Mutations in a nanobody directed at a phytoene/squalene synthase family protein

The nanobody covered a largely helical surface, with adjoining loops and a mixture of nonpolar and charged side chains, on a phytoene/squalene synthase family protein from Xanthomonadaceae. All structures and binding effects described here were predicted by computation, and none was measured.

Target sequence: MKAAMNAPAAEDPPHQHPAQGQPAPGQPVQGQPVQEQALQDFAGKWRARWPEWSVAEVFVPRAQRGVAVAWAALQQELTDAAWGGTDALPGEAKLGWWMEELQGWRQGRRRHPLGLALQRQDAPWAALAASLPGLRDSRERPGDRGEAFDGLLPLAQACAAIDVSLFDPVPGQLPETAVPAIQSSLLEARLVLQGDAAVPLSVVARAMARPGEGAAVEWSRELLAQWPERFGATVPRRLWTALAHTRLQRGDAARPLSPWTALLAAWRGARN

Starting nanobody sequence: EVQLVESGGGLVQAGGSLRLSCVASGIPFDDNFLAWYRQPPGNERDWVATIYFDKIYYADSVKGRFTVSRDNAKNTLYLQMNSLEPEDTATYYCWDGGFDIWGQGTLVTVSS

Residues were numbered sequentially along each chain, without an antibody numbering scheme. In the starting complex, the binder's CDR1 and CDR2 loops gathered around target Trp97, while CDR3 extended from target His112 to Phe42 and Lys45. Every mutation was in the binder. Each variant was built on and compared with the template, the best design up to that point, which was initially the starting nanobody.

Variant 1. With p.Asp30Ser and p.Asp31Glu in CDR1, the nanobody was far less likely to bind, by the model. Asp30 had only grazed target Arg111, whereas Asp31 had packed against it, formed a salt bridge with it and made a backbone hydrogen bond to target Trp97. Neither replacement kept a steady contact. The pose shifted, and CDR3 lost its contacts with target His112 and Pro113. Glutamate retains the charge but is longer, so altered loop geometry may have mattered, although the mutations were not tested separately.

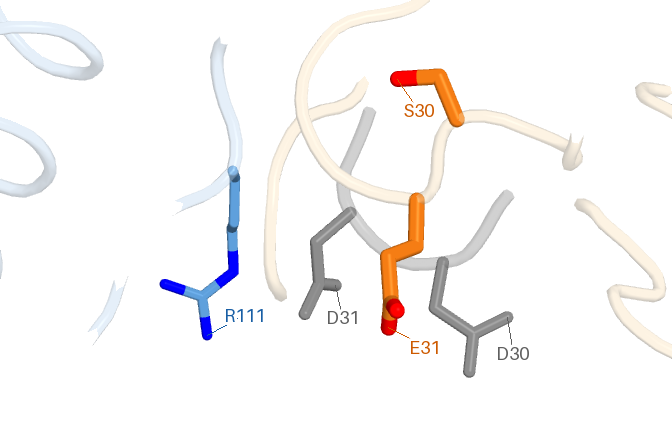
Mutations p.Asp30Ser and p.Asp31Glu are shown near target Arg111, with old side chains in gray, new ones in orange and target residues in blue. In every panel, a dashed line is a polar contact in that particular model; a bond that most other predictions lack is treated as absent in the text.

Variant 2. The CDR1 mutation p.Pro28Thr left the predicted likelihood of binding about the same. Neither proline nor threonine made steady contact with the target. The pose moved and binder Phe99 gained packing against target Val34, but without a clear benefit, so the template was retained.

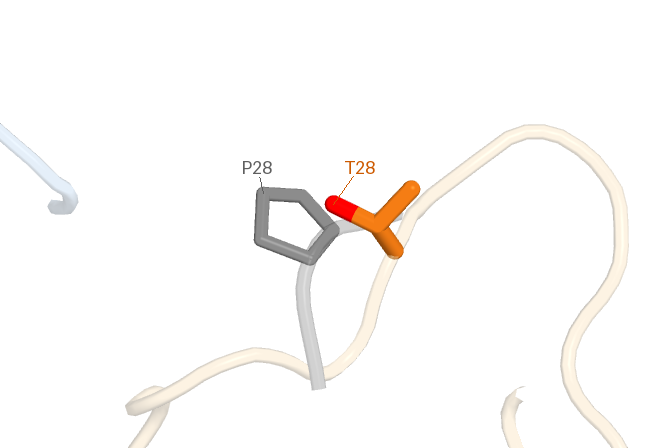
Mutation p.Pro28Thr is shown, with no target residue near enough to be drawn.

Variant 3. Introducing p.Phe33Trp into CDR1 made binding much less likely in the model. Phe33 had rested against target Ala93, Lys94 and Trp97, and the variant could not be placed confidently on the target. Tryptophan is also aromatic, but its larger ring system may have been too bulky for a space that suited phenylalanine.

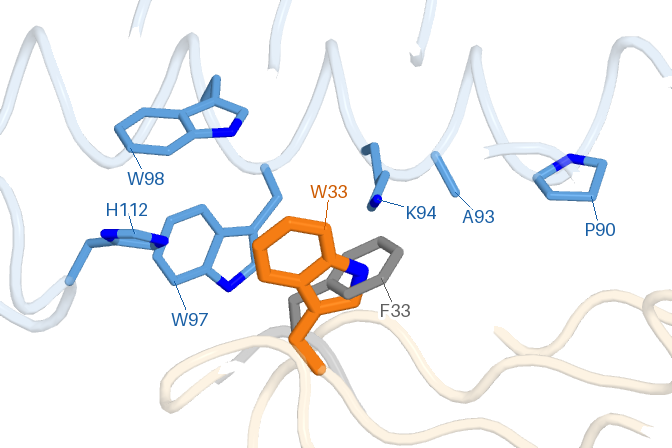
Mutation p.Phe33Trp is shown among target residues including Ala93, Lys94 and Trp97.

Variant 4. After p.Ile101Phe in CDR3, the model found the nanobody about as likely to bind as the template. The pose shifted, but neither side chain held a steady target contact, which probably explained why the added bulk made little difference. The mutation was not carried forward.

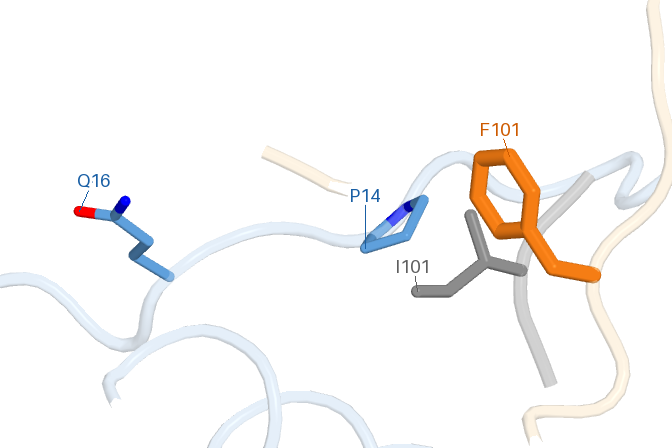
Mutation p.Ile101Phe is shown with target Pro14 and Gln16.

Variant 5. The CDR3 variant p.Phe99Leu was predicted to be far less likely to bind. Phe99 had packed against target Gln35, Ala38 and Pro113, spanning a helix and a separate stretch of the chain. With leucine, no reliable pose emerged. Hydrophobicity alone thus seemed insufficient, and the reach and flat face of the ring were probably needed.

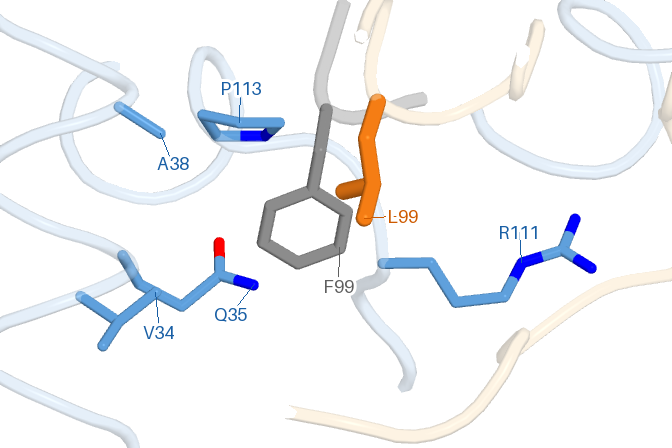
Mutation p.Phe99Leu is shown with target residues including Gln35, Ala38 and Pro113.

Variant 6. Together, p.Tyr52Leu and p.Phe53Lys in CDR2 sharply lowered the modelled likelihood of binding. Tyr52 had covered target Ala93, Gly96 and Trp97, of which leucine reached only Trp97. Lys53 replaced the phenylalanine's packing on target Glu100 with a salt bridge. In the shifted pose, binder Tyr57 lost target Ala93, and binder Asp100 approached the like charge of target Glu77. The new ion pair apparently did not compensate, although neither mutation could be blamed individually.

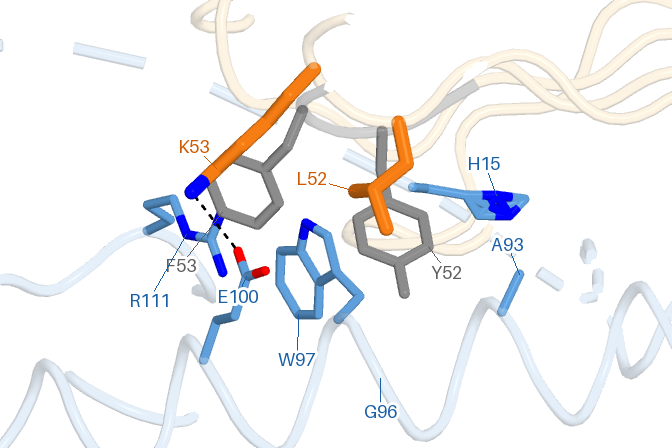
Mutations p.Tyr52Leu and p.Phe53Lys are shown with target residues including Ala93, Gly96, Trp97 and Glu100.

Variant 7. Combining p.Asp31Ala in CDR1 with p.Tyr52His in CDR2 gave a nanobody much less likely to bind, according to the model. Its position on the target was uncertain, so no new contacts could be assigned. Alanine could not reproduce the salt bridge to target Arg111, and histidine offered a smaller, more polar ring to target Ala93, Gly96 and Trp97. Either change could have contributed.

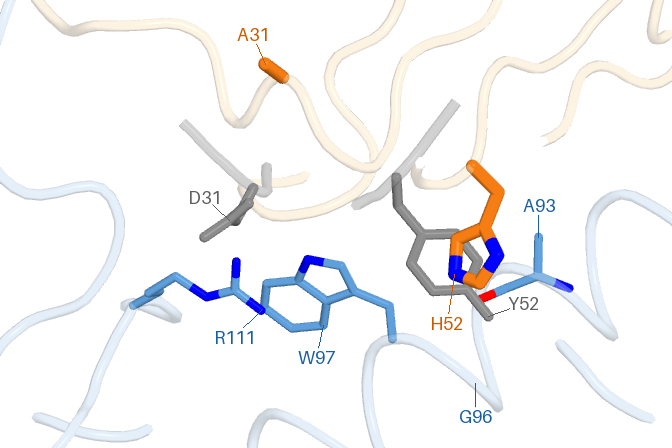
Mutations p.Asp31Ala and p.Tyr52His are shown with target Ala93, Gly96, Trp97 and Arg111.

Variant 8. A nanobody carrying p.Gly26Tyr in CDR1 and p.Phe53His in CDR2 was less likely to bind, by the model. Gly26 had brushed target Val34, while tyrosine found no steady partner. In the altered pose, His53 hydrogen-bonded to target Glu100 and Arg111, where phenylalanine had packed on Glu100. These contacts did not explain the decline. Replacing a flexible glycine may have strained CDR1, but this was not tested alone.

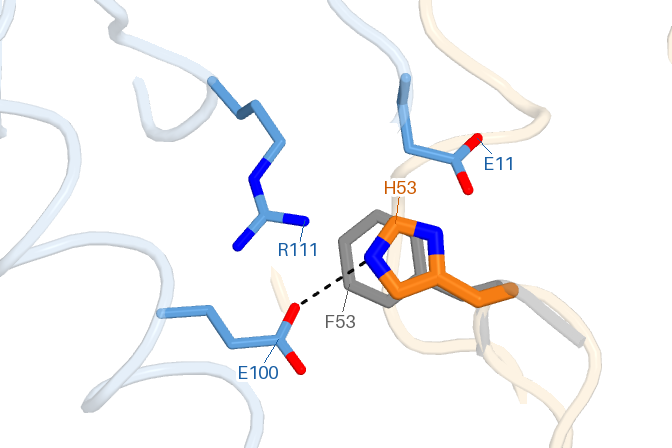
Mutation p.Phe53His is shown with target Glu11, Glu100 and Arg111, with the old binder laid onto the new pose.

Variant 9. The adjacent CDR3 mutations p.Asp100Ser and p.Ile101Met made predicted binding far less likely. Asp100 had packed against target Phe42 and formed a salt bridge with target Lys45, whereas Ile101 had no steady contact. The variant yielded no dependable pose. Loss of the carboxylate was the more plausible cause, though the pairing left this open.

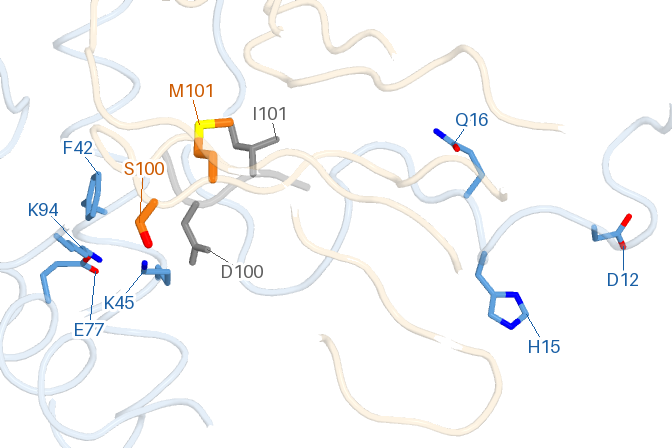
Mutations p.Asp100Ser and p.Ile101Met are shown with target residues including Phe42 and Lys45.

Variant 10. When p.Ile27Met in CDR1 accompanied p.Asp100Ser, the nanobody was again much less likely to bind in the model. Ile27 had made only marginal contact with target Val34, and the new complex could not be modelled with confidence. The serine shared with variant 9 pointed toward the missing salt bridge with target Lys45, without excluding an effect of methionine.

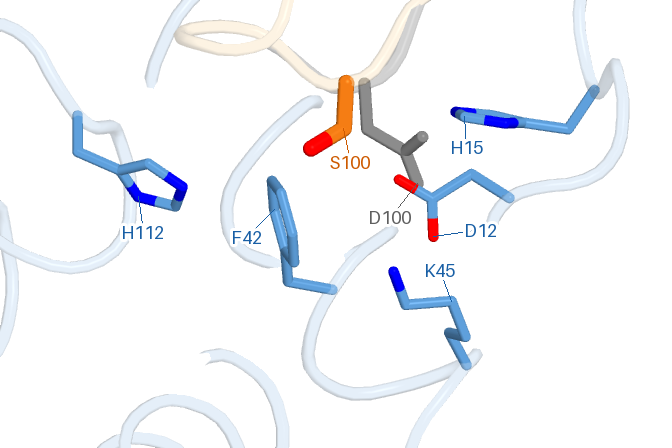
Mutation p.Asp100Ser is shown with target residues including Phe42 and Lys45, with the variant laid onto the template's pose.

Variant 11. For p.Tyr57Met in CDR2 with p.Asp100Leu in CDR3, the computed likelihood of binding fell steeply. Tyr57 had packed against target Ala3 and Ala93, and the variant had no well-defined pose. Leucine might in principle pack against target Phe42, but it cannot pair with the charge of target Lys45. The cost of losing the tyrosine ring could not be separated from this.

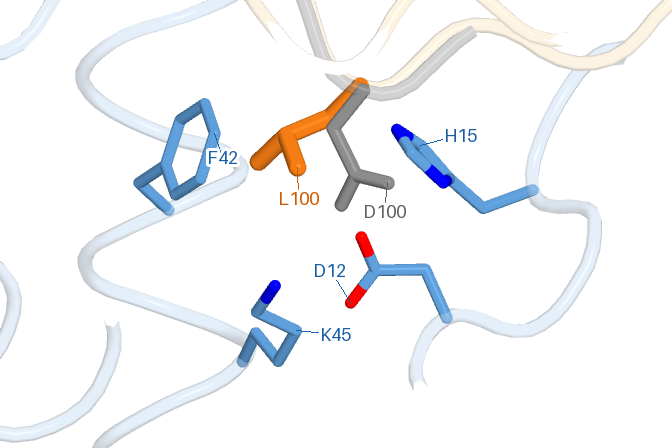
Mutation p.Asp100Leu is shown with target residues including Phe42 and Lys45, with the variant laid onto the template's pose.

Variant 12. On its own, p.Asp100Asn left the nanobody far less likely to bind, by the model. Again no confident placement was found. Asparagine nearly matches aspartate in size and can form hydrogen bonds, but it is neutral. This single change therefore gave the clearest indication that the negative charge facing target Lys45 mattered, consistent with the serine and leucine variants.

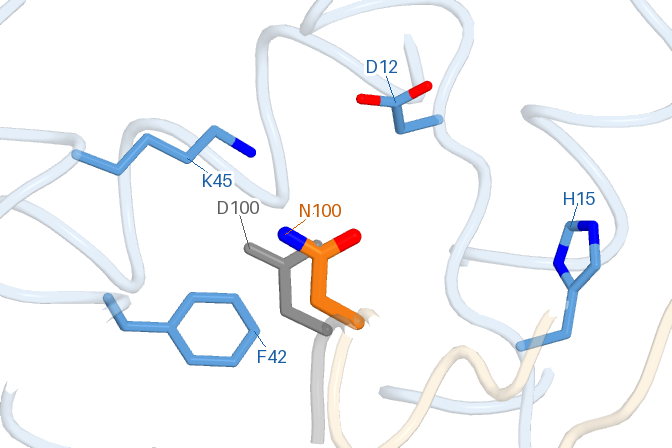
Mutation p.Asp100Asn is shown with target Asp12, His15, Phe42 and Lys45.

Variant 13. With p.Tyr58Phe in CDR2, the model judged binding much less likely. Tyr58 had only skimmed target Leu89, yet removing its hydroxyl left no trustworthy pose. The target contacts did not account for so large an effect, and a role within the nanobody itself remained a conjecture.

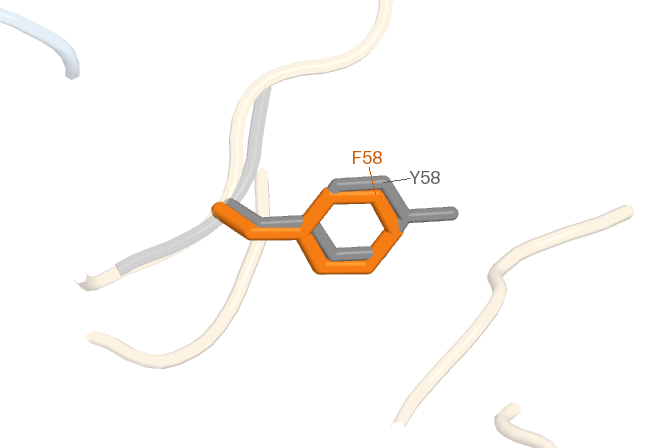
Mutation p.Tyr58Phe is shown with the variant laid onto the template's pose and no target residue near enough to be drawn.

Variant 14. The CDR1 mutation p.Asn32Asp greatly reduced the predicted likelihood of binding. Asn32 had lightly touched target Trp97 and Arg111, and the variant could not be positioned reliably. Although an acid near arginine might seem attractive, it made a third consecutive aspartate in the loop and removed a hydrogen-bond donor. Either might have disturbed the loop's shape.

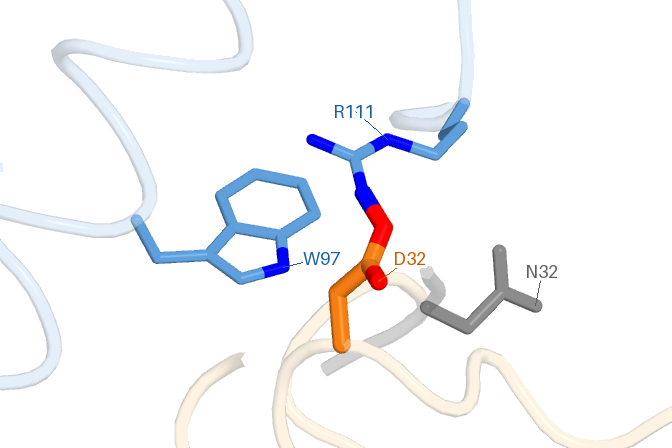
Mutation p.Asn32Asp is shown with target Trp97 and Arg111.

Variant 15. With p.Trp95Tyr at the base of CDR3, the nanobody was more likely to bind, by the model. Tyrosine, like tryptophan, made only slight contact with target Lys94. The pose shifted, however, and binder Phe53 gained packing against target Trp97. The benefit was therefore probably indirect, with the smaller ring perhaps letting the loops settle differently. This variant became the template.

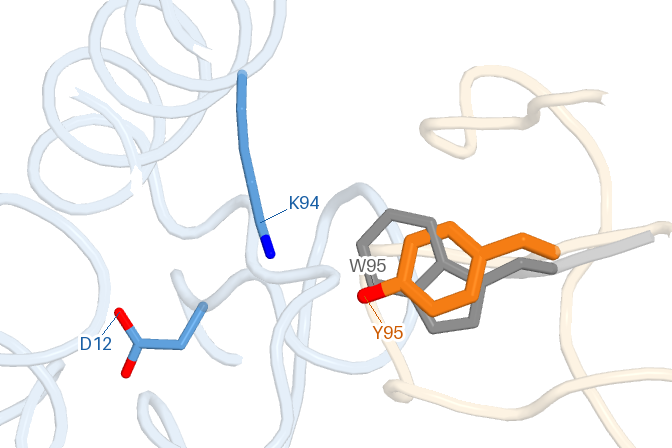
Mutation p.Trp95Tyr is shown with target Asp12 and Lys94.

Variant 16. Adding p.Asp31Gly in CDR1 and p.Phe53Asp in CDR2 made predicted binding more likely than for the new template. Gly31 gave up the aspartate's packing and salt bridge with target Arg111, but its backbone hydrogen-bonded to both Arg111 and target Trp97. Asp53 formed its own salt bridge with Arg111, while losing the ring's packing on Trp97 and Glu100 and sitting near the like charge of target Glu100. As the pose moved, binder Tyr52 also lost target Gly96. The acidic partner of Arg111 had in effect changed loops, and glycine may have allowed a backbone fit unavailable to glutamate or alanine. Neither mutation could be credited alone, and both entered the template.

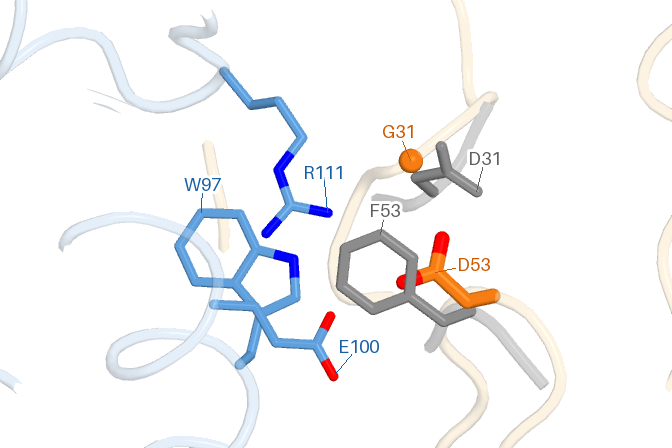
Mutations p.Asp31Gly and p.Phe53Asp are shown with target Trp97, Glu100 and Arg111.

Variant 17. The CDR3 mutation p.Gly98Thr gave a nanobody that the model rated more likely to bind than the template. Gly98 had contributed a backbone hydrogen bond to target His112. Threonine kept that bond in a shifted pose and added packing against target Trp97 and His112. Its short, branched side chain probably filled space that glycine had left empty. The mutation was retained.

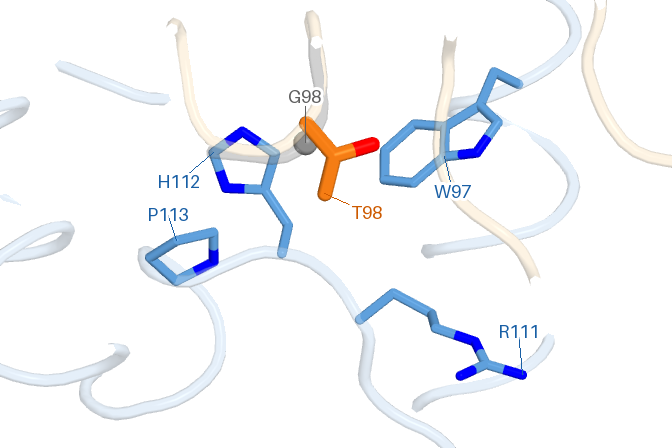
Mutation p.Gly98Thr is shown with target Trp97, Arg111, His112 and Pro113.

The best design overall was variant 17, carrying p.Asp31Gly, p.Phe53Asp, p.Trp95Tyr and p.Gly98Thr. By the model, it was far more likely to bind than the starting nanobody, and its interface was predicted with confidence.

Final nanobody sequence: EVQLVESGGGLVQAGGSLRLSCVASGIPFDGNFLAWYRQPPGNERDWVATIYDDKIYYADSVKGRFTVSRDNAKNTLYLQMNSLEPEDTATYYCYDGTFDIWGQGTLVTVSS

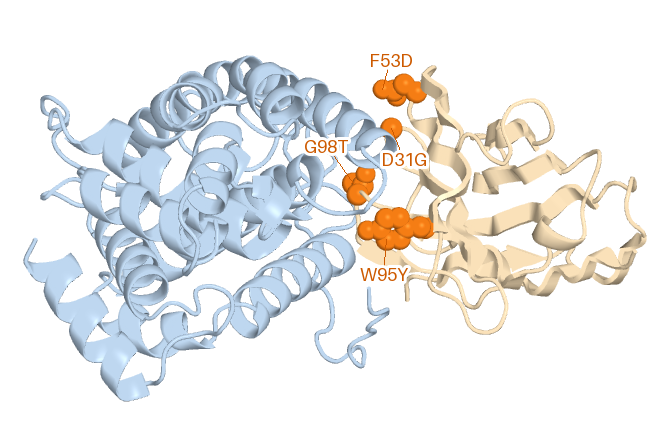
The whole final complex is shown with the target in pale blue, the binder in pale orange and side chains that differ from the start as orange spheres.

In this complex, binder Tyr52 again packed on target Gly96 and hydrogen-bonded to the backbone of target Trp97. Binder Lys55 formed a salt bridge with target Glu100, possibly offsetting the nearby charge of binder Asp53, and the backbone of binder Gly97 hydrogen-bonded to target Lys94. The bonds from Gly31 and Asp53 to target Arg111 were no longer evident, suggesting that they were not fixed requirements.

Overall, the predictions favored close aromatic packing on the target helix bearing Ala93 and Trp97, supplied by binder Phe33 and Tyr52, with binder Trp47 and Tyr57 covering the neighboring surface around target Leu89. In CDR3 they favored tyrosine at position 95, threonine at 98 against target Trp97 and His112, phenylalanine at 99 against target Val34, Gln35, Ala38 and Pro113, and aspartate at 100 opposite target Lys45. Binder Gly31 and Asp53 were favored as a pair, while the changes tested alone at binder positions 28 and 101 made little difference. The predictions argued against enlarging binder Phe33, replacing Phe99 with leucine or neutralizing Asp100. They also cautioned against treating lightly contacting residues such as binder Asn32 and Tyr58 as free to change, or accepting a new salt bridge or hydrogen bond as sufficient evidence of a better design.